# A minibinder against guanylate kinase, edit by edit

The target was guanylate kinase from Negativicutes, the enzyme that phosphorylates GMP to GDP. The site lay mostly near the C-terminal end of the sequence used, which may be just one domain. It ran from a short helix, through a strand and a longer helix, into a proline-rich tail.

Target sequence: MNKVYALIGPPAAGKTTIQKELVKYGIPDILSHTTRKPREGEQHGVHYYFVSKEEFQKTEIIERVEYSGSVYGLSKAEVLDKVNRHPVSTVAVDTQGFIQLKKLLANRVESIFIMVDYDTVISRLLDRGDDNGLINRRLEYANSSGEFNNWQTADYVVKNTCCLDIAVRQILAIVGKLTPPPN

Starting binder, 90 residues: MRELIRLLLKKIARFFFAVAKQMEGGEEARRKLEEIMEKLKDPNISNEELKKAVEELDEIMHKYLPKYLSPDEQEFFSKEIFIQIRKDLN

Here is the predicted structure of the unmutated complex.
Amino acid sequence: MNKVYALIGPPAAGKTTIQKELVKYGIPDILSHTTRKPREGEQHGVHYYFVSKEEFQKTEIIERVEYSGSVYGLSKAEVLDKVNRHPVSTVAVDTQGFIQLKKLLANRVESIFIMVDYDTVISRLLDRGDDNGLINRRLEYANSSGEFNNWQTADYVVKNTCCLDIAVRQILAIVGKLTPPPN
Amino acid sequence: MRELIRLLLKKIARFFFAVAKQMEGGEEARRKLEEIMEKLKDPNISNEELKKAVEELDEIMHKYLPKYLSPDEQEFFSKEIFIQIRKDLN
Repeated sequence: MNKVYALIGPPAAGKTTIQKELVKYGIPDILSHTTRKPREGEQHGVHYYFVSKEEFQKTEIIERVEYSGSVYGLSKAEVLDKVNRHPVSTVAVDTQGFIQLKKLLANRVESIFIMVDYDTVISRLLDRGDDNGLINRRLEYANSSGEFNNWQTADYVVKNTCCLDIAVRQILAIVGKLTPPPN
Repeated sequence: MRELIRLLLKKIARFFFAVAKQMEGGEEARRKLEEIMEKLKDPNISNEELKKAVEELDEIMHKYLPKYLSPDEQEFFSKEIFIQIRKDLN
């Protein structure tokens, strides 16, 4: 049975970075559509499907999120294409997105909470160049929506407060693709 | 606080079980982890049994999982996870 692993957790937990590393192991990511323009270094079909508002309206979206003035949507067709074609795939969503995925996929989706603390989130957002006002708004939203505490109901927890490769290897273990460390 | 620790220890045991499941010869580690997970199902588990579960998980990691978890990965669990849980139980 093919499985989707939903990465959940607060902002700057490393969900997208982890997904990109997992692609190197043959684990594709399920990409969202968005109406915002690409940021520096982002590419269509790699980070998101960057689409017009008209294109977004024509797409069957199973979960929609509005965030900082931008709209993001998880396409039913993209989810079904990936789960039908790949033994393991990942998607980054919030808790509501996971609930919608569970309705669609039932036992074919499990959640992995990427656990970080407040200090790690602040540090990563500052390193990314976010200003203090944006950081404060992100943290306030994350707190009020329970994003730091949703780990209690997740199927798995991975703590990403140290090293990317350690977090990636924990996920490889969860999905059944772990190998011994290289010599 | 105790309930959160119980739930976190269940997640750690489940993760170690996933590691052991992929190992040849992981049967003994899996059996020990199943026993720990069963004890952790009880929301009324004593603080003493929680402390015991932490030490058992730490031992299982070092004894049975070192073929698949590097020394750096084992140190990560010890420093980032088990140290904090031990502090919170006291």

All structures and changes in binding described here were computed, and none was measured.

In the starting model, the binder's helix 1 stretched from target W151 at one end of the site to target L178 at the other. A binder loop carrying Y68 and S70 met the tail, and helix 4 lay against target K159, C162, I166 and R169. Each mutant was made from, and compared with, the best design up to that point, which I call the parent.

## Helix 1 and positions off the interface

The first mutant was Q22→E + K67→E, and predicted binding worsened. Binder Q22, on helix 1, had hydrogen-bonded to the backbone of target A173, K177 and L178. Glutamate lost those bonds and kept only a contact with target G176, while binder F15 came away from target I174. A carboxylate cannot donate hydrogen bonds as an amide does, which probably explains the loss. Binder loop residue 67 only grazed target P180 and P181 in either form, though its effect was not isolated. The parent stayed.

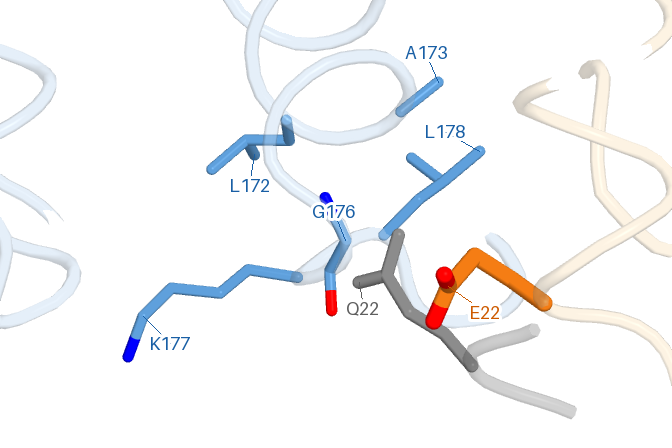
Q22→E beside target A173, G176, K177 and L178, with the old side chain gray, the new one orange and target residues blue. Each close-up shows one of several predicted models, with close polar atoms joined by dashes; the text goes by what most predictions agree on, which may be fewer bonds.

Where K32→L was made, predicted affinity was preserved. Neither lysine nor leucine at this helix 2 position made lasting contact with the target, so the interface presumably had little to gain or lose. The edit was not kept.

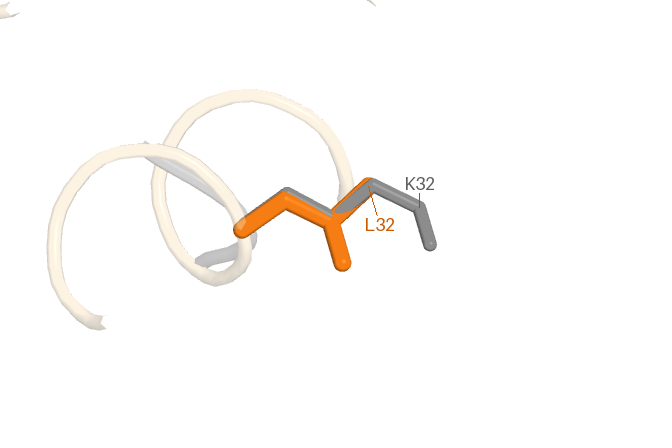
K32→L, with no target residue near enough to be drawn.

For L8→M + F17→Y, the prediction was an improvement. On helix 1, L8 had rested against target W151, and methionine kept that contact while also reaching target M115. Its longer, flexible chain may fill this hydrophobic patch better. Binder residue 17 had no persistent target contact before or after, so I suspect M8, although the edits were never separated. This mutant became the parent.

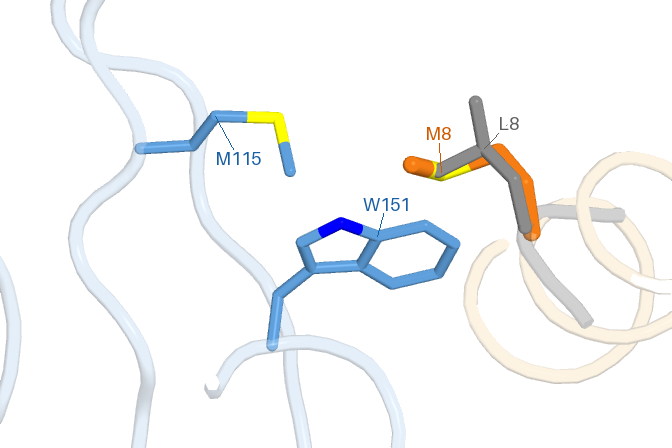
L8→M beside target M115 and W151.

## Helix 4 and the middle of the site

As I read the prediction, A18→E + F76→W was a large loss for binding. Binder A18, on helix 1, had only brushed target A173 and I174. Glutamate pressed against target Y156 and I174 and hydrogen-bonded to the tyrosine, but may have paid more to shed water than that bond returned. On helix 4, F76 had touched target K159, C162 and I166, whereas the bulkier tryptophan kept only K159. Either edit could have done the damage, and both were dropped.

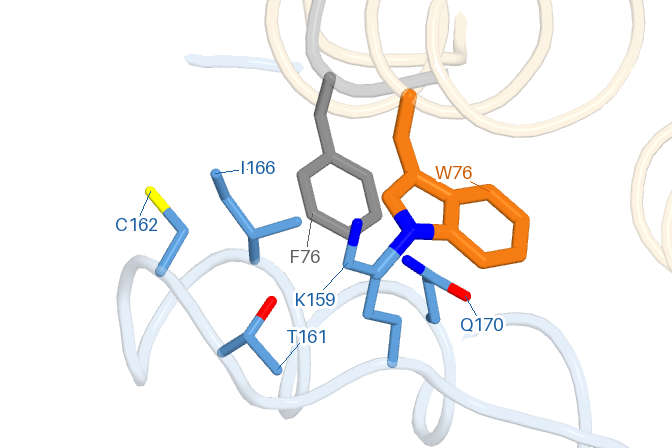
F76→W among target K159, C162 and I166.

The S70→D + E73→Y mutant was predicted to bind far less tightly than the parent. Binder E73, on helix 4, had formed a salt bridge with target R169. Tyrosine gave that up and lay against target I166 and Q170. Binder loop residue 70 moved from target P181 to I166, and binder F15 lost target A173, suggesting a shifted pose. The missing charge pair is my likeliest explanation, though the aspartate may have contributed. The parent was retained.

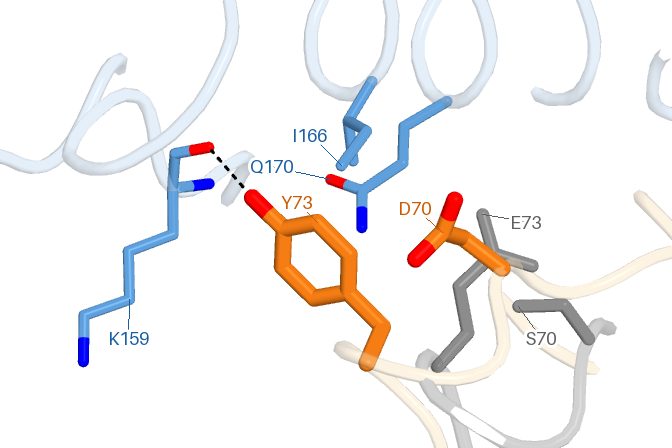
S70→D + E73→Y near target K159, I166 and Q170, with the old binder superposed on the new pose.

## The later turns of helix 1

In the modelled complex, Q22→N was an affinity-enhancing change. Asparagine kept the hydrogen bonds to the backbone of target A173, K177 and L178, along with the packing against G176 and L178. Nearby, binder Y68 gained target T179 and binder V19 lost target L178. These contacts do not clearly explain the gain, though a shorter amide may make the same bonds while giving up less freedom. N22 was carried forward.

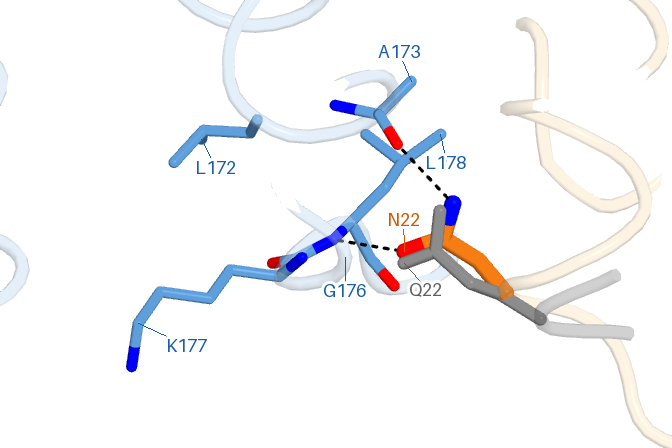
Q22→N beside target A173, G176, K177 and L178.

Predicted binding with F15→L + K67→E improved. Binder L15 held on to target Q170 and I174 but let go of A173. Binder V19 regained target L178, while binder R14 lost salt bridges that the parent had made with target E110 and D155. Residue 67 again only skimmed the target's prolines. Perhaps the smaller leucine let helix 1 settle better against the target helix, but neither edit was tested alone. Both went into the new parent.

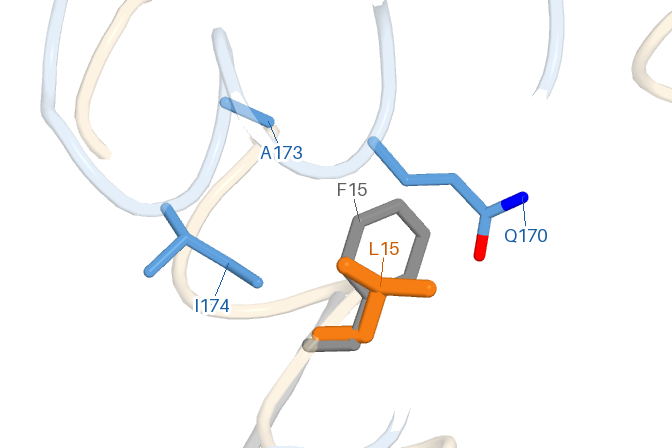
F15→L against target Q170, A173 and I174.

Where R14→N + E67→A was made, computed affinity was essentially unchanged. Asparagine reproduced the arginine's hydrogen bond to the backbone of target D155 and its contact with Y156, so a positive charge seemed unnecessary there. Binder A67 remained at the fringe of target P180 and P181. Neither edit was kept.

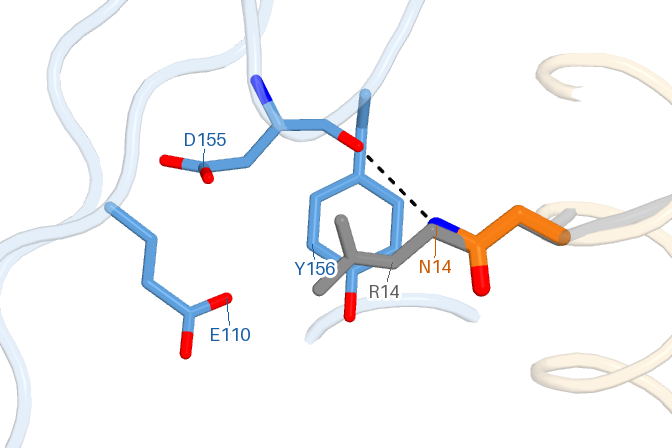
R14→N near target E110, D155 and Y156.

## Around target W151 and the adjoining strand

For M8→F + S70→T, the prediction was a neutral change. Binder F8 touched target M115 and W151 just as methionine had, and binder T70 kept the serine's contact with target P181. Both apparently did the same job as before, and the parent stayed.

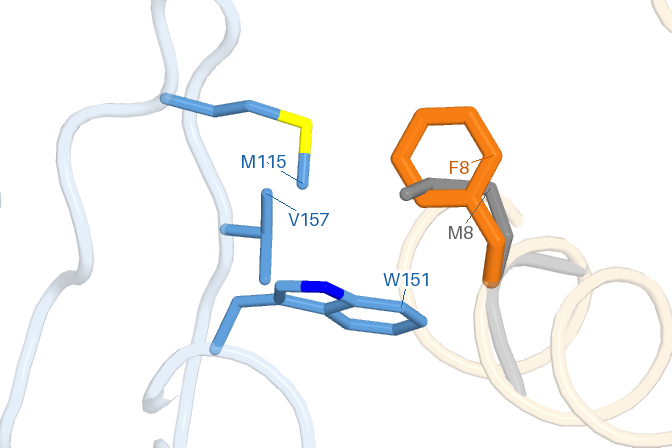
M8→F beside target M115, W151 and V157.

The way I read the model, L4→I + F76→Y was a non-event for binding. Near the start of helix 1, isoleucine kept target W151 but lost Q152. On helix 4, tyrosine kept target C162 and I166 but lost K159. The lost contacts may have been worth little. The edits were not carried forward.

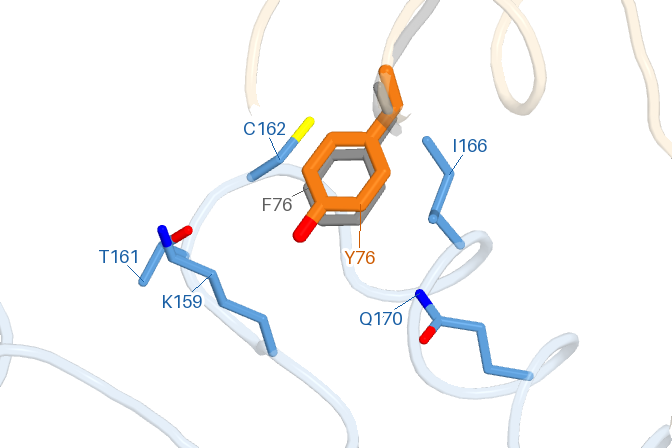
F76→Y among target K159, C162 and I166.

Taken alone, K11→Y was predicted to bind about as tightly as the parent. Binder K11 had lain against target W151 and V157 and hydrogen-bonded to the backbone of Q152 and A154. Tyrosine preserved all of that, added a bond to the W151 backbone and spread over target A154, D155 and Y156. Binder A18 also traded target I174 for A173. The broader footprint brought no clear benefit, for reasons the contacts do not reveal, and lysine stayed.

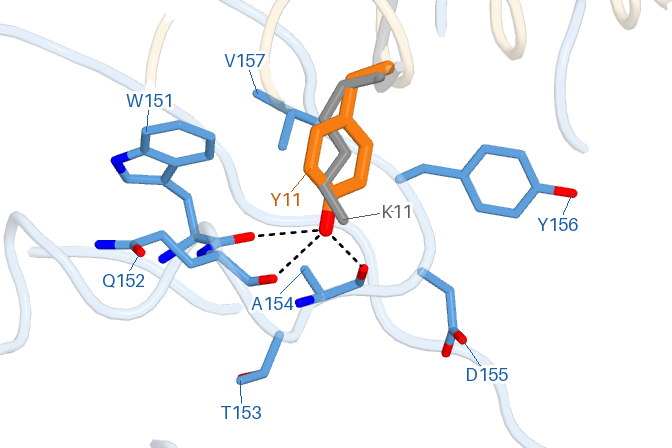
K11→Y along target W151 through V157.

## Facing the target's two helices

In the modelled complex, L15→E was a strongly affinity-reducing change. Binder L15 had sat against target Q170 and I174, whereas the mutant could not be placed reliably, so its contacts are unknown. Phenylalanine and leucine had both been accommodated here, and I infer that burying a charge against I174 was too costly. The edit was discarded.

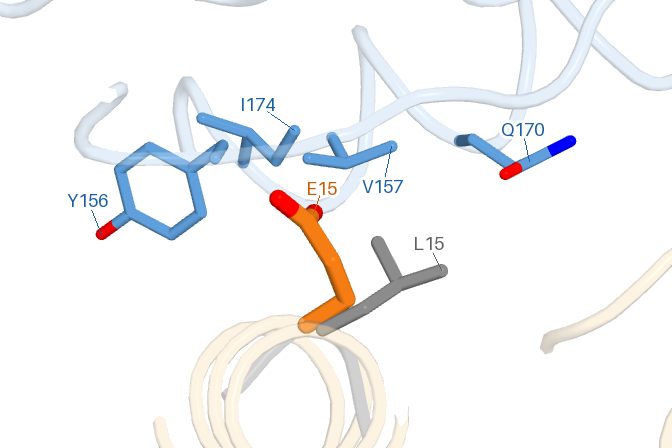
L15→E near target Y156, Q170 and I174, with the mutant superposed on the parent's pose.

Predicted binding with L7→F + E73→K worsened sharply. In the parent, L7 on helix 1 touched target W151 and Q152, and E73 paired with target R169. No dependable pose emerged for the mutant. Lysine would put a positive charge beside that arginine, a plausible cause, although crowding by the phenylalanine cannot be excluded. Both edits were dropped.

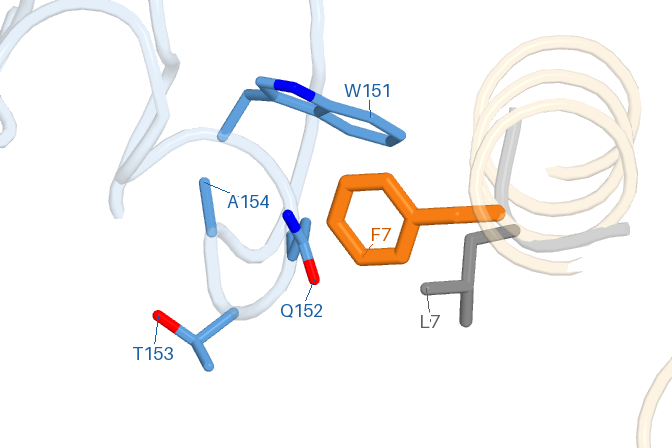
L7→F near target W151 and Q152, with the mutant overlaid on the parent's pose.

Where A18→W was made, predicted affinity fell steeply. Binder A18 had been tucked against target I174, and with tryptophan the model found no convincing arrangement of the complex. Most likely there was no room for an indole ring between the two helices. Alanine stayed.

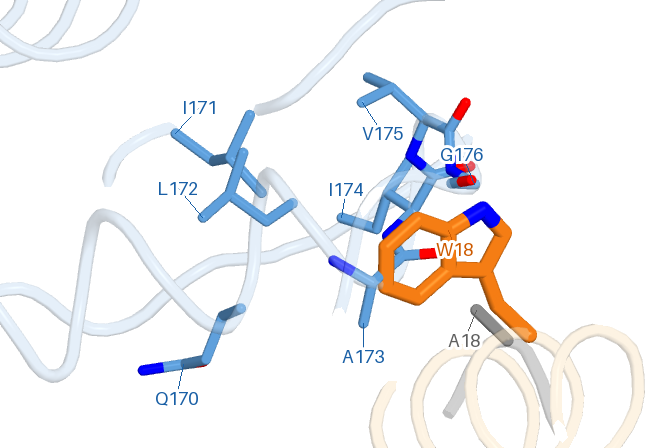
A18→W against target A173 and I174, with the mutant placed in the parent's pose.

For L4→R + E73→R, the prediction was a severe setback. The parent's L4 had covered target W151 and Q152, and its E73 had met target I166 and R169. The mutant's placement was too uncertain to read contacts from. Repulsion between binder R73 and target R169 would fit the earlier results, though position 73 was never edited alone. The parent was unchanged.

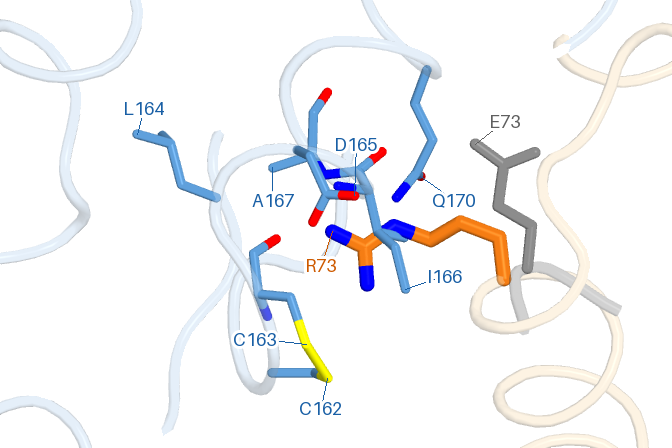
E73→R near target I166 and Q170, with the mutant superposed on the parent's pose.

## The first turns of helix 1

To my eye, L4→Q + L7→I made no real difference to predicted binding. Binder Q4 kept target W151 and lost Q152, while I7 touched both, as leucine had. Binder K11 shifted its packing from W151 to Q152. This end of the helix seemed to tolerate modest changes in shape and polarity. Neither edit was kept.

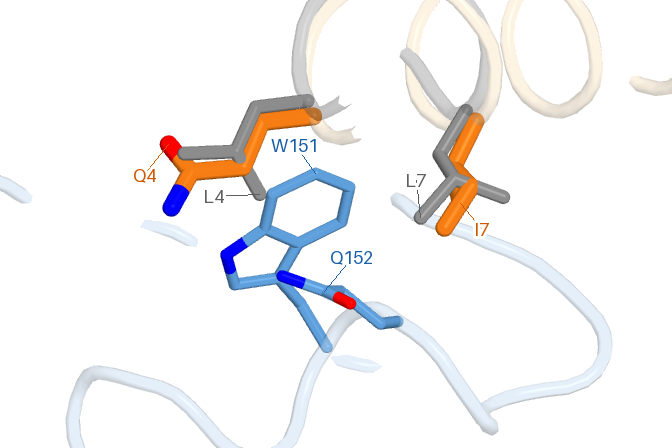
L4→Q + L7→I beside target W151 and Q152.

The L4→H + F76→S mutant was expected to bind about as tightly as the parent. Histidine stayed against target W151 and hydrogen-bonded to Q152, while serine gave up the phenylalanine's contacts with target K159, C162 and I166. Binder R14 gained a salt bridge with target E110, and binder F77 lost target Q170. Either the ring at 76 contributed little or the gains offset its loss. The parent stayed.

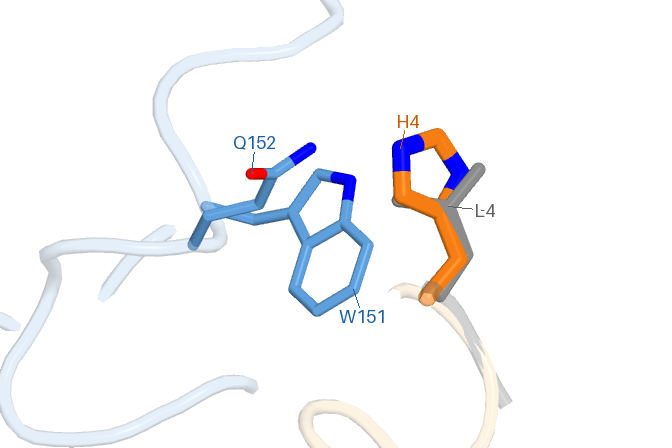
L4→H beside target W151 and Q152.

## The whole interface

The best design carried L8→M + F15→L + F17→Y + Q22→N + K67→E. It was predicted to bind far better than the starting binder, and its interface was modelled with confidence.

Final sequence: MRELIRLMLKKIARLFYAVAKNMEGGEEARRKLEEIMEKLKDPNISNEELKKAVEELDEIMHKYLPEYLSPDEQEFFSKEIFIQIRKDLN

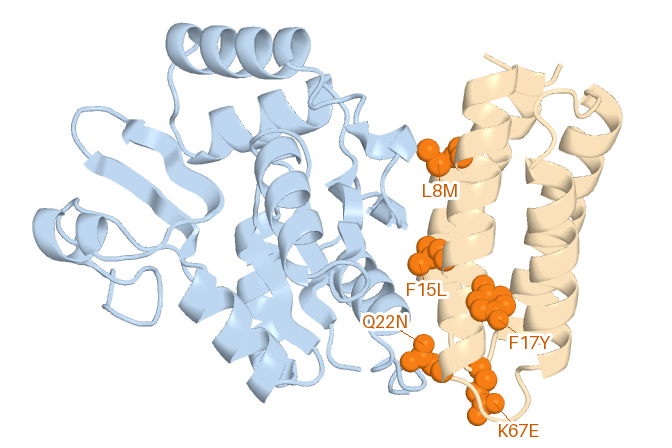
The final complex, with the target pale blue, the binder pale orange and side chains that differ from the start as orange spheres.

Against this target, the predictions favored a helix held at both ends. At one end, hydrophobic binder residues 7 and 8 covered target W151, with methionine or phenylalanine at 8 also reaching M115. At the other, a neutral amide at 22, preferably asparagine, bonded to the backbone of target A173, K177 and L178. In between, the models favored hydrogen-bond donors at binder 11 and 14 for the target backbone, a hydrophobic residue such as leucine at 15, and a small one, alanine, at 18. Binder Y68, never edited, lay along the target's tail, and glutamate at 73 appeared important as the partner of target R169.

Binder positions 4, 32 and 67 looked more permissive, and 76 accepted tyrosine or serine in paired edits. The predictions argued most directly against a carboxylate at 15 and bulk at 18. On the less certain evidence of paired edits, they also argued against glutamate at 18 or 22 and against giving up the negative charge at 73.